The target is a non-specific lipid-transfer protein from Abrus precatorius. Its site is largely helical, with a nonpolar patch bordered by charged side chains.

Target sequence: MVKMMNVFVAVMTLWLMLSTFSTSQTDEITCDEAIPLFKPCKEYLVGSAEISPQCCEGANTVYKRASTTQNRRELCSCLKNAASKYGVKPDKAKQLPKLCKIDLPVPVDPSIDCNSVA

Starting binder, a 90-residue minibinder: SLRRIMRRVRRLNRLVRRLVRRNPRKYRGDAGKFEKTFRKLVRILRAGLSRENVQRAKNLLEYIEYLVDEDDEGAEEIEEEIEEIFEELN

Here is the predicted structure of the unmutated complex.
């Protein structure tokens, strides 16, 4: 009984330590990383060209690395500003996840309410 | 060729600083972002030109290009210098 309880405590402590490390070591993506990954999407988003494989690869990388609600909201803010700067068309931004087969809740859209991002 | 890359990065920094000085109201909010980005770029390049570090450096150069308004005087020279650094990193 006592030996088994000590093993459970040690295993649970190790699990909690690993979980804490994972949470504090979450691979957050910053705006200086995210904005360049969307560069291949610019011509599509402004309506000048069809979507490219490079655009989808970059978008997928951003969405995969945006793992927490707080990270997604921070990216939403800077991507919204970038979209406004370049004149991104909202209809193109809404279509991008479908075209790239990305099931993510954060479009690159100059009109989005970033506080509503989950 | 790290020496050539670092020389070009220093030139790029001077060009960006000139651009910011010429347009202080436009870049007031972004001047700090330029400085932080150049510090990160130098740190990454000095750590070594591994495949990962080269890619990280390329991303930072694209972020600098993003911060620069292409219509500003001097923006074309900045974009050309970024392209030259890209070629040296390949």
């Amino acid at each position: 009984m006592v030996k088994m309880m000590n093993v459970f405590v040690a295993v649970m402590t190790l699990w909690l330590m690993l979980s804490t490390f994972s949470t504090s070591q979450t691979d957050e993506i910053t705006c200086d990383e995210a904005i360049p990954l969307f560069k291949p999407c610019k011509e599509y988003l402004v309506g000048s060209a069809e979507i490219s494989p490079q655009c989808c690869e970059g978008a997928n990388t951003v969405y995969k690395r945006a793992s927490t609600t707080q990270n997604r909201r921070e990216l939403c803010s800077c991507l919204k500003n970038a979209a406004s700067k370049y004149g991104v068309k909202p209809d193109k931004a809404k279509q991008l996840p479908k075209l790239c087969k990305i099931d993510l809740p954060v479009p690159v859209d100059p009109s989005i309410d970033c506080n509503s991002v989950a | 060729s790290l020496r050539r890359i670092m020389r070009r990065v220093r030139r790029l920094n001077r060009l960006v600083r000139r651009l910011v000085r010429r347009n202080p109201r436009k870049y007031r909010g972004d001047a700090g972002k330029f400085e932080k980005t150049f510090r990160k770029l130098v740190r990454i390049l000095r750590a070594g030109l591994s495949r990962e570090n080269v890619q990280r450096a390329k991303n930072l150069l694209e972020y600098i290009e993003y911060l620069v308004d292409e219509d500003d005087e001097g923006a074309e020279e900045i974009e050309e210098e970024i392209e030259e650094i890209f070629e040296e990193l390949n």

Structures and outcomes alike come from computer prediction, with nothing measured in a lab.

The binder's third helix lies across target Asp32, Ile35, Pro36 and Lys39 and reaches target Ala82, Lys85 and Tyr86. Its second helix adds a salt bridge. Below, residues belong to the binder unless marked as the target's.

## Mutant 1

What does Asn59→Gln/Leu67→Gln do?

Prediction: Computed binding goes down sharply. In helix 3, Asn59 rests against target Pro36 and Leu67 grazes target Lys85. Glutamine lengthens the first side chain and makes the second polar. The mutant cannot be placed reliably on the target, so the cause is unclear.

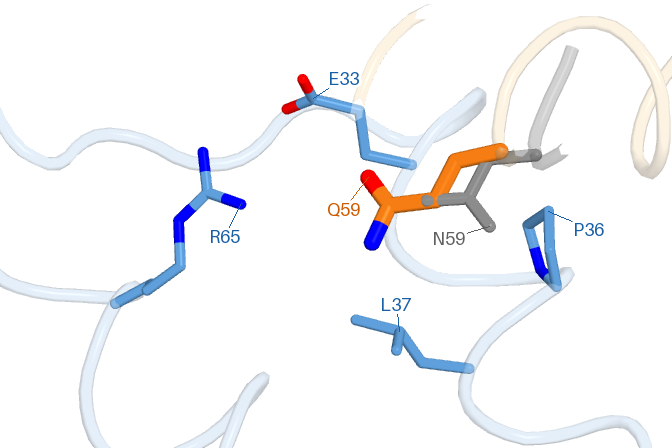
Asn59→Gln near target Pro36 and Leu37, with the old side chain gray, the new one orange and target residues blue. Here and below, any dashes link polar atoms that lie close in one sampled model; the text counts only contacts that most of the models share.

## Mutant 2

How does Lys40→Ile/Val68→Ile fare?

Prediction: It is expected to hurt greatly, and no dependable complex emerges. Lys40, in helix 2, forms a salt bridge with target Asp32 that uncharged isoleucine cannot make. That probably matters more than enlarging Val68, which only brushes target Lys85 from helix 3.

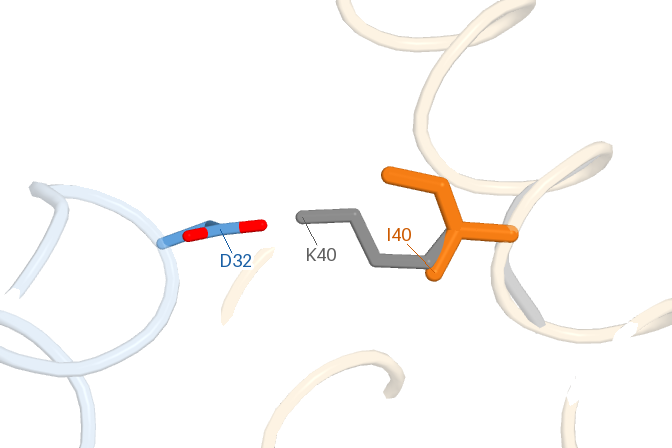
Lys40→Ile beside target Asp32, overlaid on the earlier pose.

## Mutant 3

What follows from Tyr66→Phe/Glu70→Asp?

Prediction: Predicted affinity is far lower. Tyr66, in helix 3, nestles among target Ile35, Ala82, Lys85 and Tyr86, with a backbone hydrogen bond to that lysine. Phenylalanine removes its hydroxyl, while aspartate shortens a loop residue with no lasting contact. The new placement is uncertain, and the contacts do not explain so large a loss.

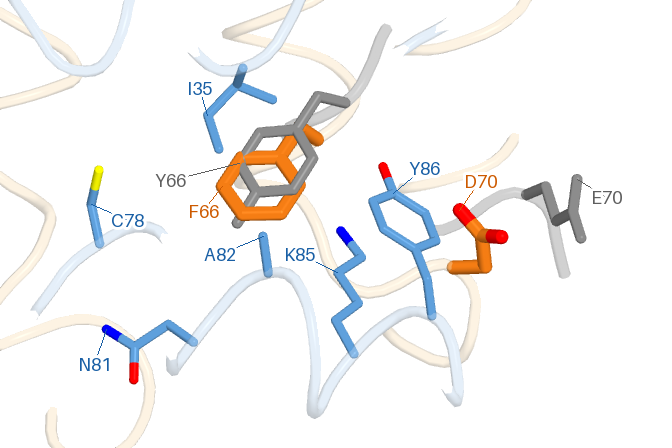
Tyr66→Phe/Glu70→Asp with target Ile35, Ala82, Lys85 and Tyr86.

## Mutant 4

What about Lys40→Glu/Glu62→Ala/Glu65→Lys/Val68→Phe?

Prediction: The set is computed to be very unfavorable, with no settled binding geometry. The salt bridges from Lys40 to target Asp32 and from helix 3's Glu65 to target Lys39 would become like-charge pairs, which likely repel. Alanine also trims the side chain through which Glu62 meets target Pro36.

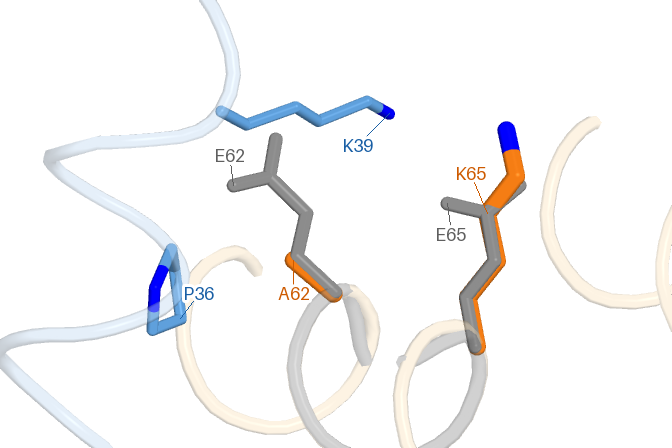
Glu62→Ala/Glu65→Lys near target Pro36 and Lys39, overlaid on the earlier pose.

## Mutant 5

How does Glu62→Tyr/Tyr63→His/Tyr66→Phe/Val68→Ile compare?

Prediction: It is predicted to impair binding severely. Tyr63, in helix 3, lies against target Asp32 and Ile35, and histidine's smaller, more polar ring may cover them poorly. With its neighbors also changed and the new contacts uncertain, no single mutation can be blamed.

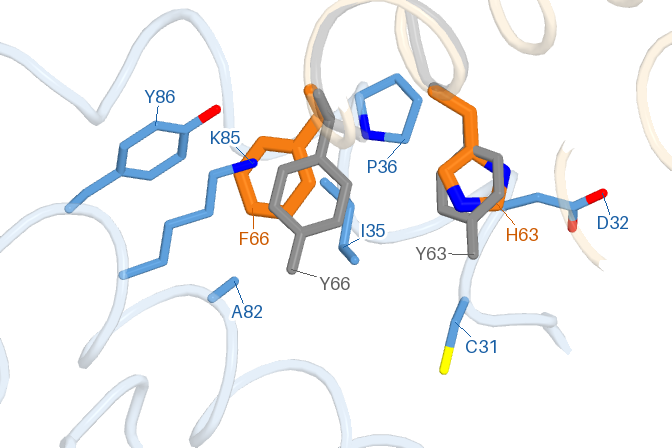
Tyr63→His/Tyr66→Phe near target Asp32, Ile35 and Tyr86, overlaid on the earlier pose.

## Mutant 6

What happens with Tyr66→Ile/Val68→Thr?

Prediction: Computed binding goes far down, leaving no trustworthy placement. Isoleucine may be unable to span target Ile35 and Tyr86 as the tyrosine ring does. Both new side chains also branch close to the backbone, which restricts their packing in a helix.

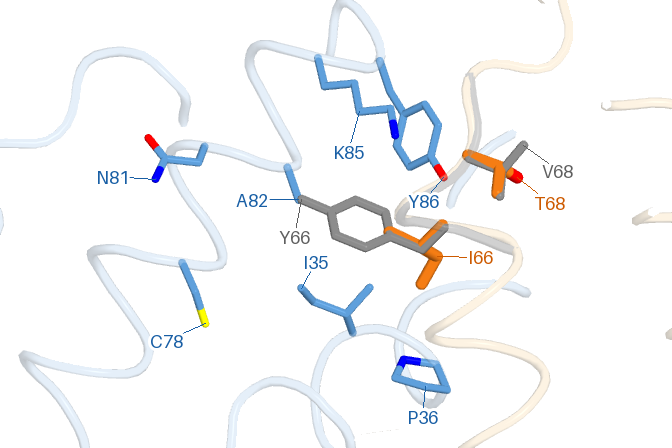
Tyr66→Ile/Val68→Thr near target Ile35, Lys85 and Tyr86, overlaid on the earlier pose.

## Mutant 7

Where does Lys58→Glu/Glu65→Asp/Tyr66→Phe/Val68→Leu lead?

Prediction: Predicted affinity is much lower, and the complex is poorly defined. Lys58, in helix 3, has no stable target contact, and Val68 hardly any. A shorter reach from position 65 to target Lys39, or loss of the Tyr66 hydroxyl, could contribute.

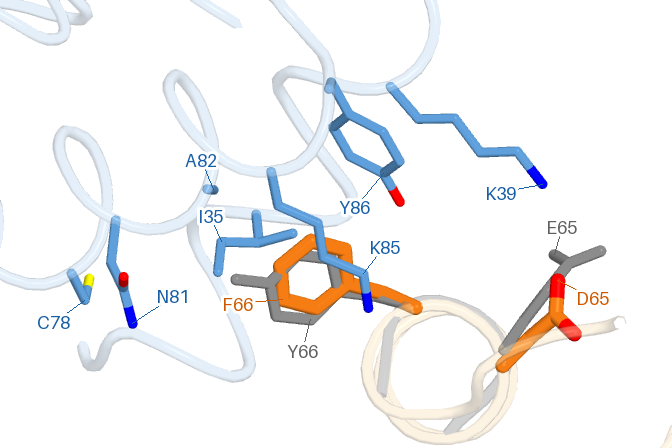
Glu65→Asp/Tyr66→Phe with target Ile35, Lys39 and Tyr86.

## Mutant 8

What is the effect of Glu62→Trp/Tyr63→Arg?

Prediction: The pair is expected to hurt badly. Bulky tryptophan may crowd target Pro36, while flexible, charged arginine replaces the ring lying on target Asp32 and Ile35. No reliable structure is available to show their new contacts.

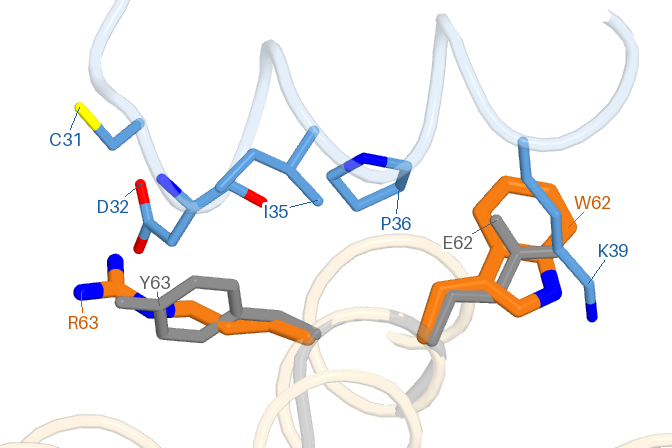
Glu62→Trp/Tyr63→Arg near target Asp32, Ile35 and Pro36, overlaid on the earlier pose.

## Mutant 9

How does Lys40→Leu/Glu62→Lys/Glu65→Leu/Tyr66→Lys turn out?

Prediction: It is computed to be strongly unfavorable, with no clear docking position. The leucines cannot form salt bridges with target Asp32 and Lys39, and the new lysines may be repelled by target Lys39 and Lys85.

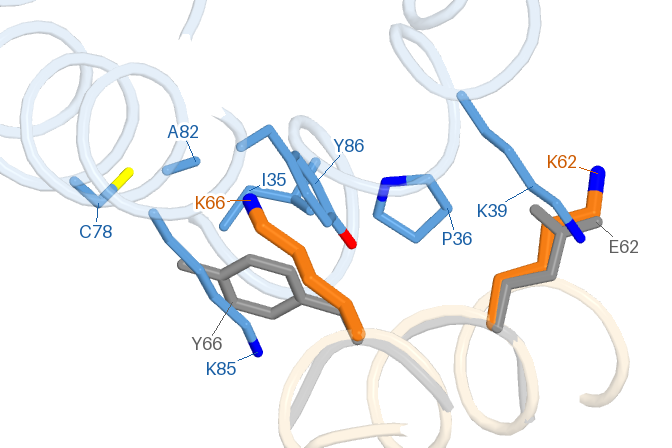
Glu62→Lys/Tyr66→Lys near target Lys39 and Lys85, overlaid on the earlier pose.

## Mutant 10

What does Ile44→Val/Glu62→Asp do?

Prediction: Computed binding goes up. Asp62 keeps glutamate's contact with target Pro36 and adds packing and a salt bridge with target Lys39, although Leu60 eases off target Asp32. The shorter acid plausibly places its charge better, but Val44 in helix 2, without a stable target contact, may contribute indirectly. Both mutations carry forward into the best design so far.

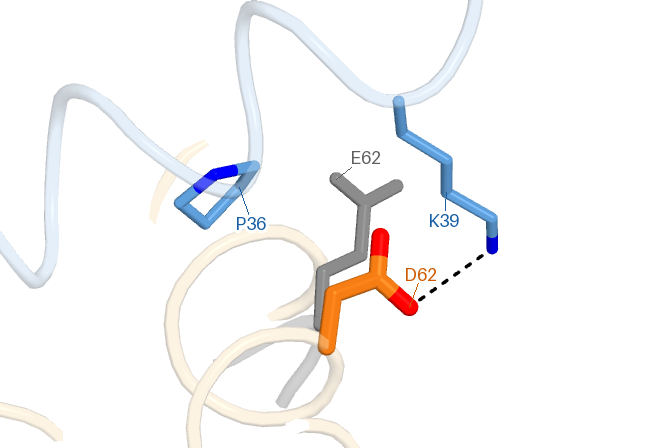
Glu62→Asp with target Pro36 and Lys39.

## Mutant 11

What about Lys40→Phe/Leu60→Glu/Tyr66→Glu/Val68→Pro?

Prediction: Predicted affinity is far lower than for the best design so far, and the placement is unreliable. The mutations remove the charge paired with target Asp32, put an acid near it, and replace the ring on target Ile35 and Tyr86 with another acid. Proline may also distort helix 3.

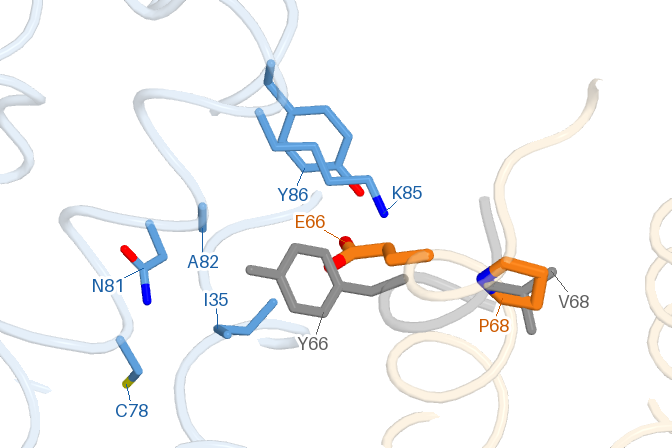
Tyr66→Glu/Val68→Pro near target Ile35, Lys85 and Tyr86, overlaid on the earlier pose.

## Mutant 12

How does Glu35→Pro/Leu60→Ala/Glu70→Pro/Asp71→Pro fare?

Prediction: It is predicted to improve binding greatly. Ala60 gives up a faint contact with target Asp32, and of the new residues only Pro70 touches the target, grazing its Lys85. The gains appear elsewhere: Lys40 adds a salt bridge with target Glu33, and loop residue Asp69 gains a backbone hydrogen bond to target Lys85 and a hydrogen bond to target Tyr86. Pro70 and Pro71 may stiffen the loop in a suitable shape, though no mutation is tested alone. All four are kept.

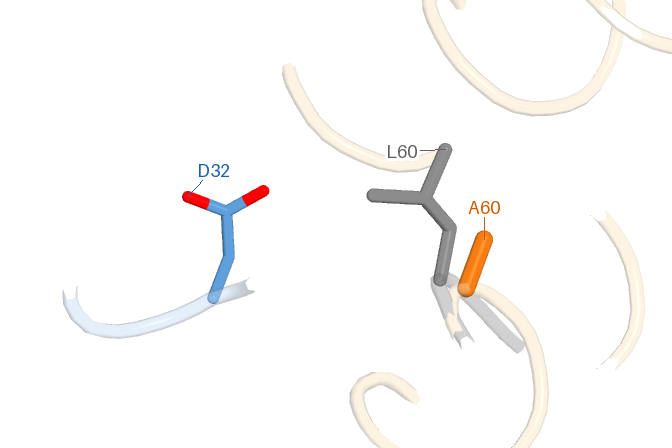
Leu60→Ala beside target Asp32.

## Mutant 13

What follows from Asn59→Tyr/Tyr66→Leu/Asp69→Ser/Pro70→Glu?

Prediction: The set is expected to hurt heavily, and its contacts cannot be assigned. Leucine lacks the broad ring of Tyr66, serine may fall short of target Tyr86, and removing Pro70 may loosen the loop. Tyr59 adds bulk by target Pro36.

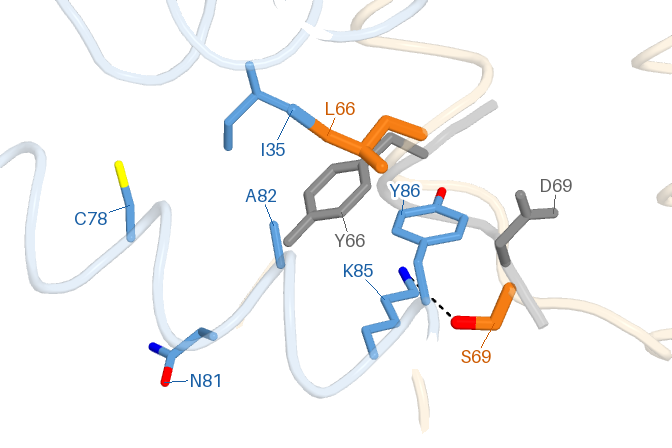
Tyr66→Leu/Asp69→Ser with target Ile35, Lys85 and Tyr86.

## Mutant 14

What happens with Asp62→Glu/Tyr66→Ser?

Prediction: Computed binding goes down steeply, without a credible complex. Position 62 reverts to the residue that earlier lacked a bridge to target Lys39. Small, polar serine probably leaves target Ile35 and Ala82 poorly covered.

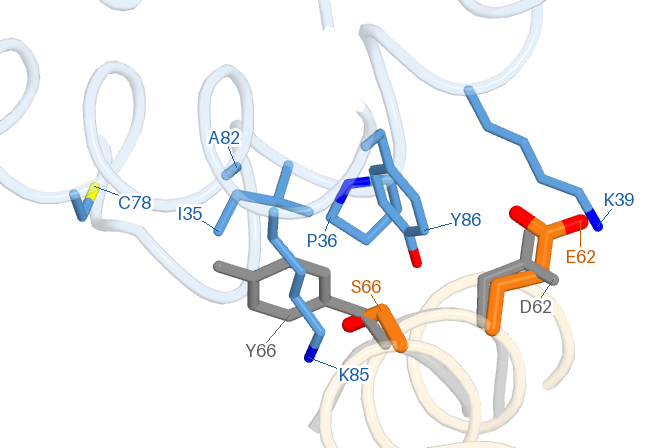
Asp62→Glu/Tyr66→Ser near target Ile35, Lys39 and Ala82, overlaid on the earlier pose.

## Mutant 15

How does Asn59→Trp/Asp69→Met compare?

Prediction: Predicted affinity is about the same. Trp59 keeps the contact with target Pro36 and extends to target Leu37. Met69 retains the backbone bond to target Lys85 but trades the hydrogen bond to target Tyr86 for packing against both. Lys40 loses its bridge to target Glu33. Added packing may offset lost polar contacts, and neither mutation is kept.

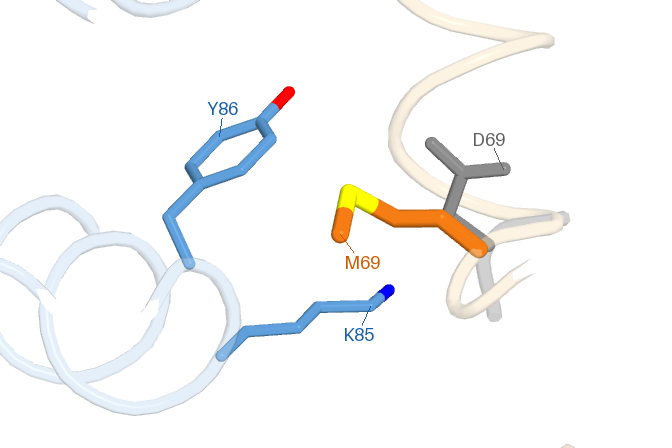
Asp69→Met with target Lys85 and Tyr86.

## Mutant 16

Where does Arg46→Glu/Val68→Leu lead?

Prediction: The pair is computed to be favorable. Neither position contacts the target consistently before or after, so contacts do not explain the gain. Leucine generally suits helices better than valine, and Glu46 reverses a charge on helix 2, so the effect may lie within the binder. Both carry forward.

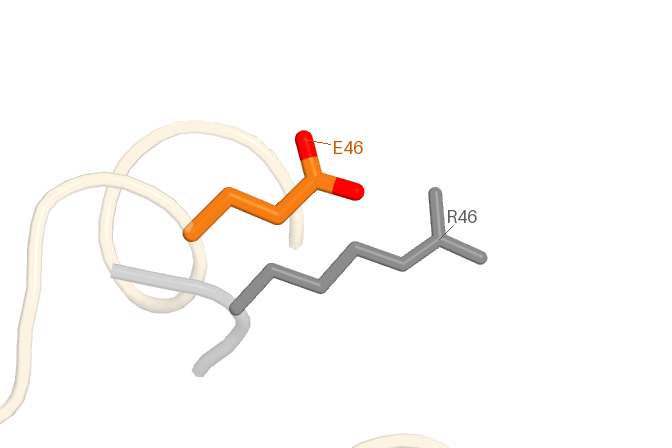
Arg46→Glu, with no target residue near enough to draw.

## Mutant 17

What is the effect of Glu65→Asp/Tyr66→Phe?

Prediction: It is predicted to impair binding. Phe66 preserves tyrosine's packing and backbone hydrogen bond, but Asp65 loses the salt bridge to target Lys39, and Tyr63 loses a contact with target Pro36. The shorter acid seems the likelier cause, though the missing hydroxyl cannot be excluded.

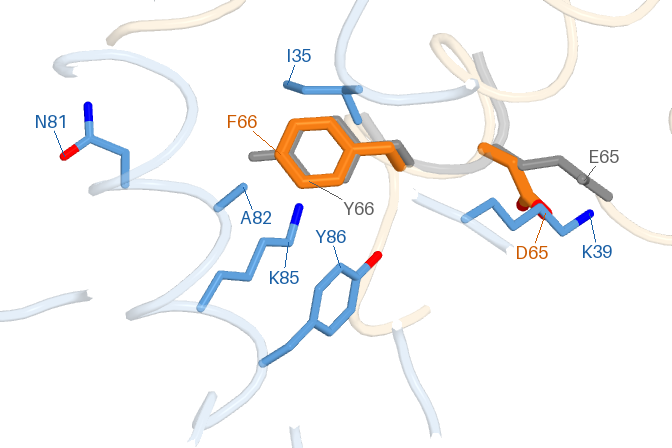
Glu65→Asp/Tyr66→Phe with target Ile35, Lys39, Lys85 and Tyr86.

## Mutant 18

How does Glu65→Gln/Leu67→Phe turn out?

Prediction: Predicted affinity is much lower, and the binder's position becomes uncertain. Glutamine has glutamate's length without its charge, suggesting that target Lys39 needs an acidic partner here. The larger Phe67, where leucine only skims target Lys85, may also interfere.

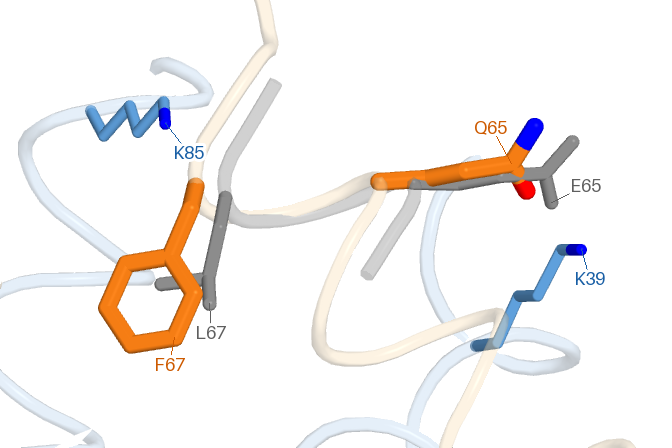
Glu65→Gln/Leu67→Phe with target Lys39 and Lys85.

## What the target wants

Mutant 16 is the best design overall, with predicted binding far better than the start. It carries Glu35→Pro/Ile44→Val/Arg46→Glu/Leu60→Ala/Glu62→Asp/Val68→Leu/Glu70→Pro/Asp71→Pro, and its interface is modelled with confidence.

Final sequence: SLRRIMRRVRRLNRLVRRLVRRNPRKYRGDAGKFPKTFRKLVRVLEAGLSRENVQRAKNALDYIEYLLDPPDEGAEEIEEEIEEIFEELN

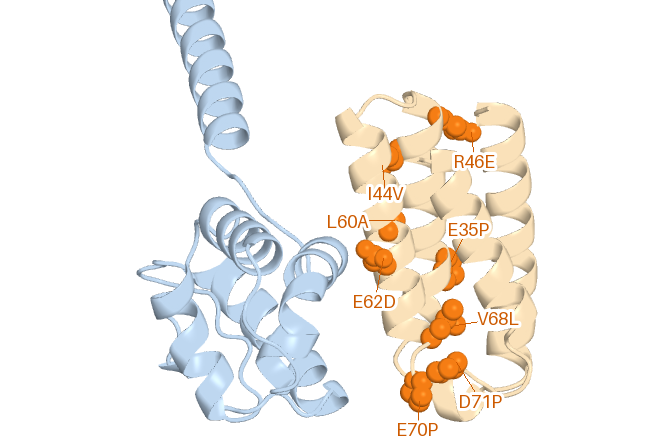
The final complex, with the target pale blue, the binder pale orange and side chains that differ from the start as orange spheres.

The predictions favor an aromatic center: Tyr63 on target Asp32, Ile35 and Pro36, and Tyr66 among target Ile35, Ala82, Lys85 and Tyr86. Around it they favor complementary charges, with Lys40 facing target Asp32 and Glu33, and the short Asp62 and longer Glu65 sharing target Lys39. At the edges, Asn59 rests on target Pro36, and Asp69, followed by prolines, bonds to target Lys85 and Tyr86. Tryptophan at 59 and methionine at 69 are tolerated together.

The predictions argue against removing or reversing the paired charges, shortening Glu65, or replacing either tyrosine, particularly with a nonaromatic residue. Because every mutant combines mutations, these preferences for individual positions remain inferences.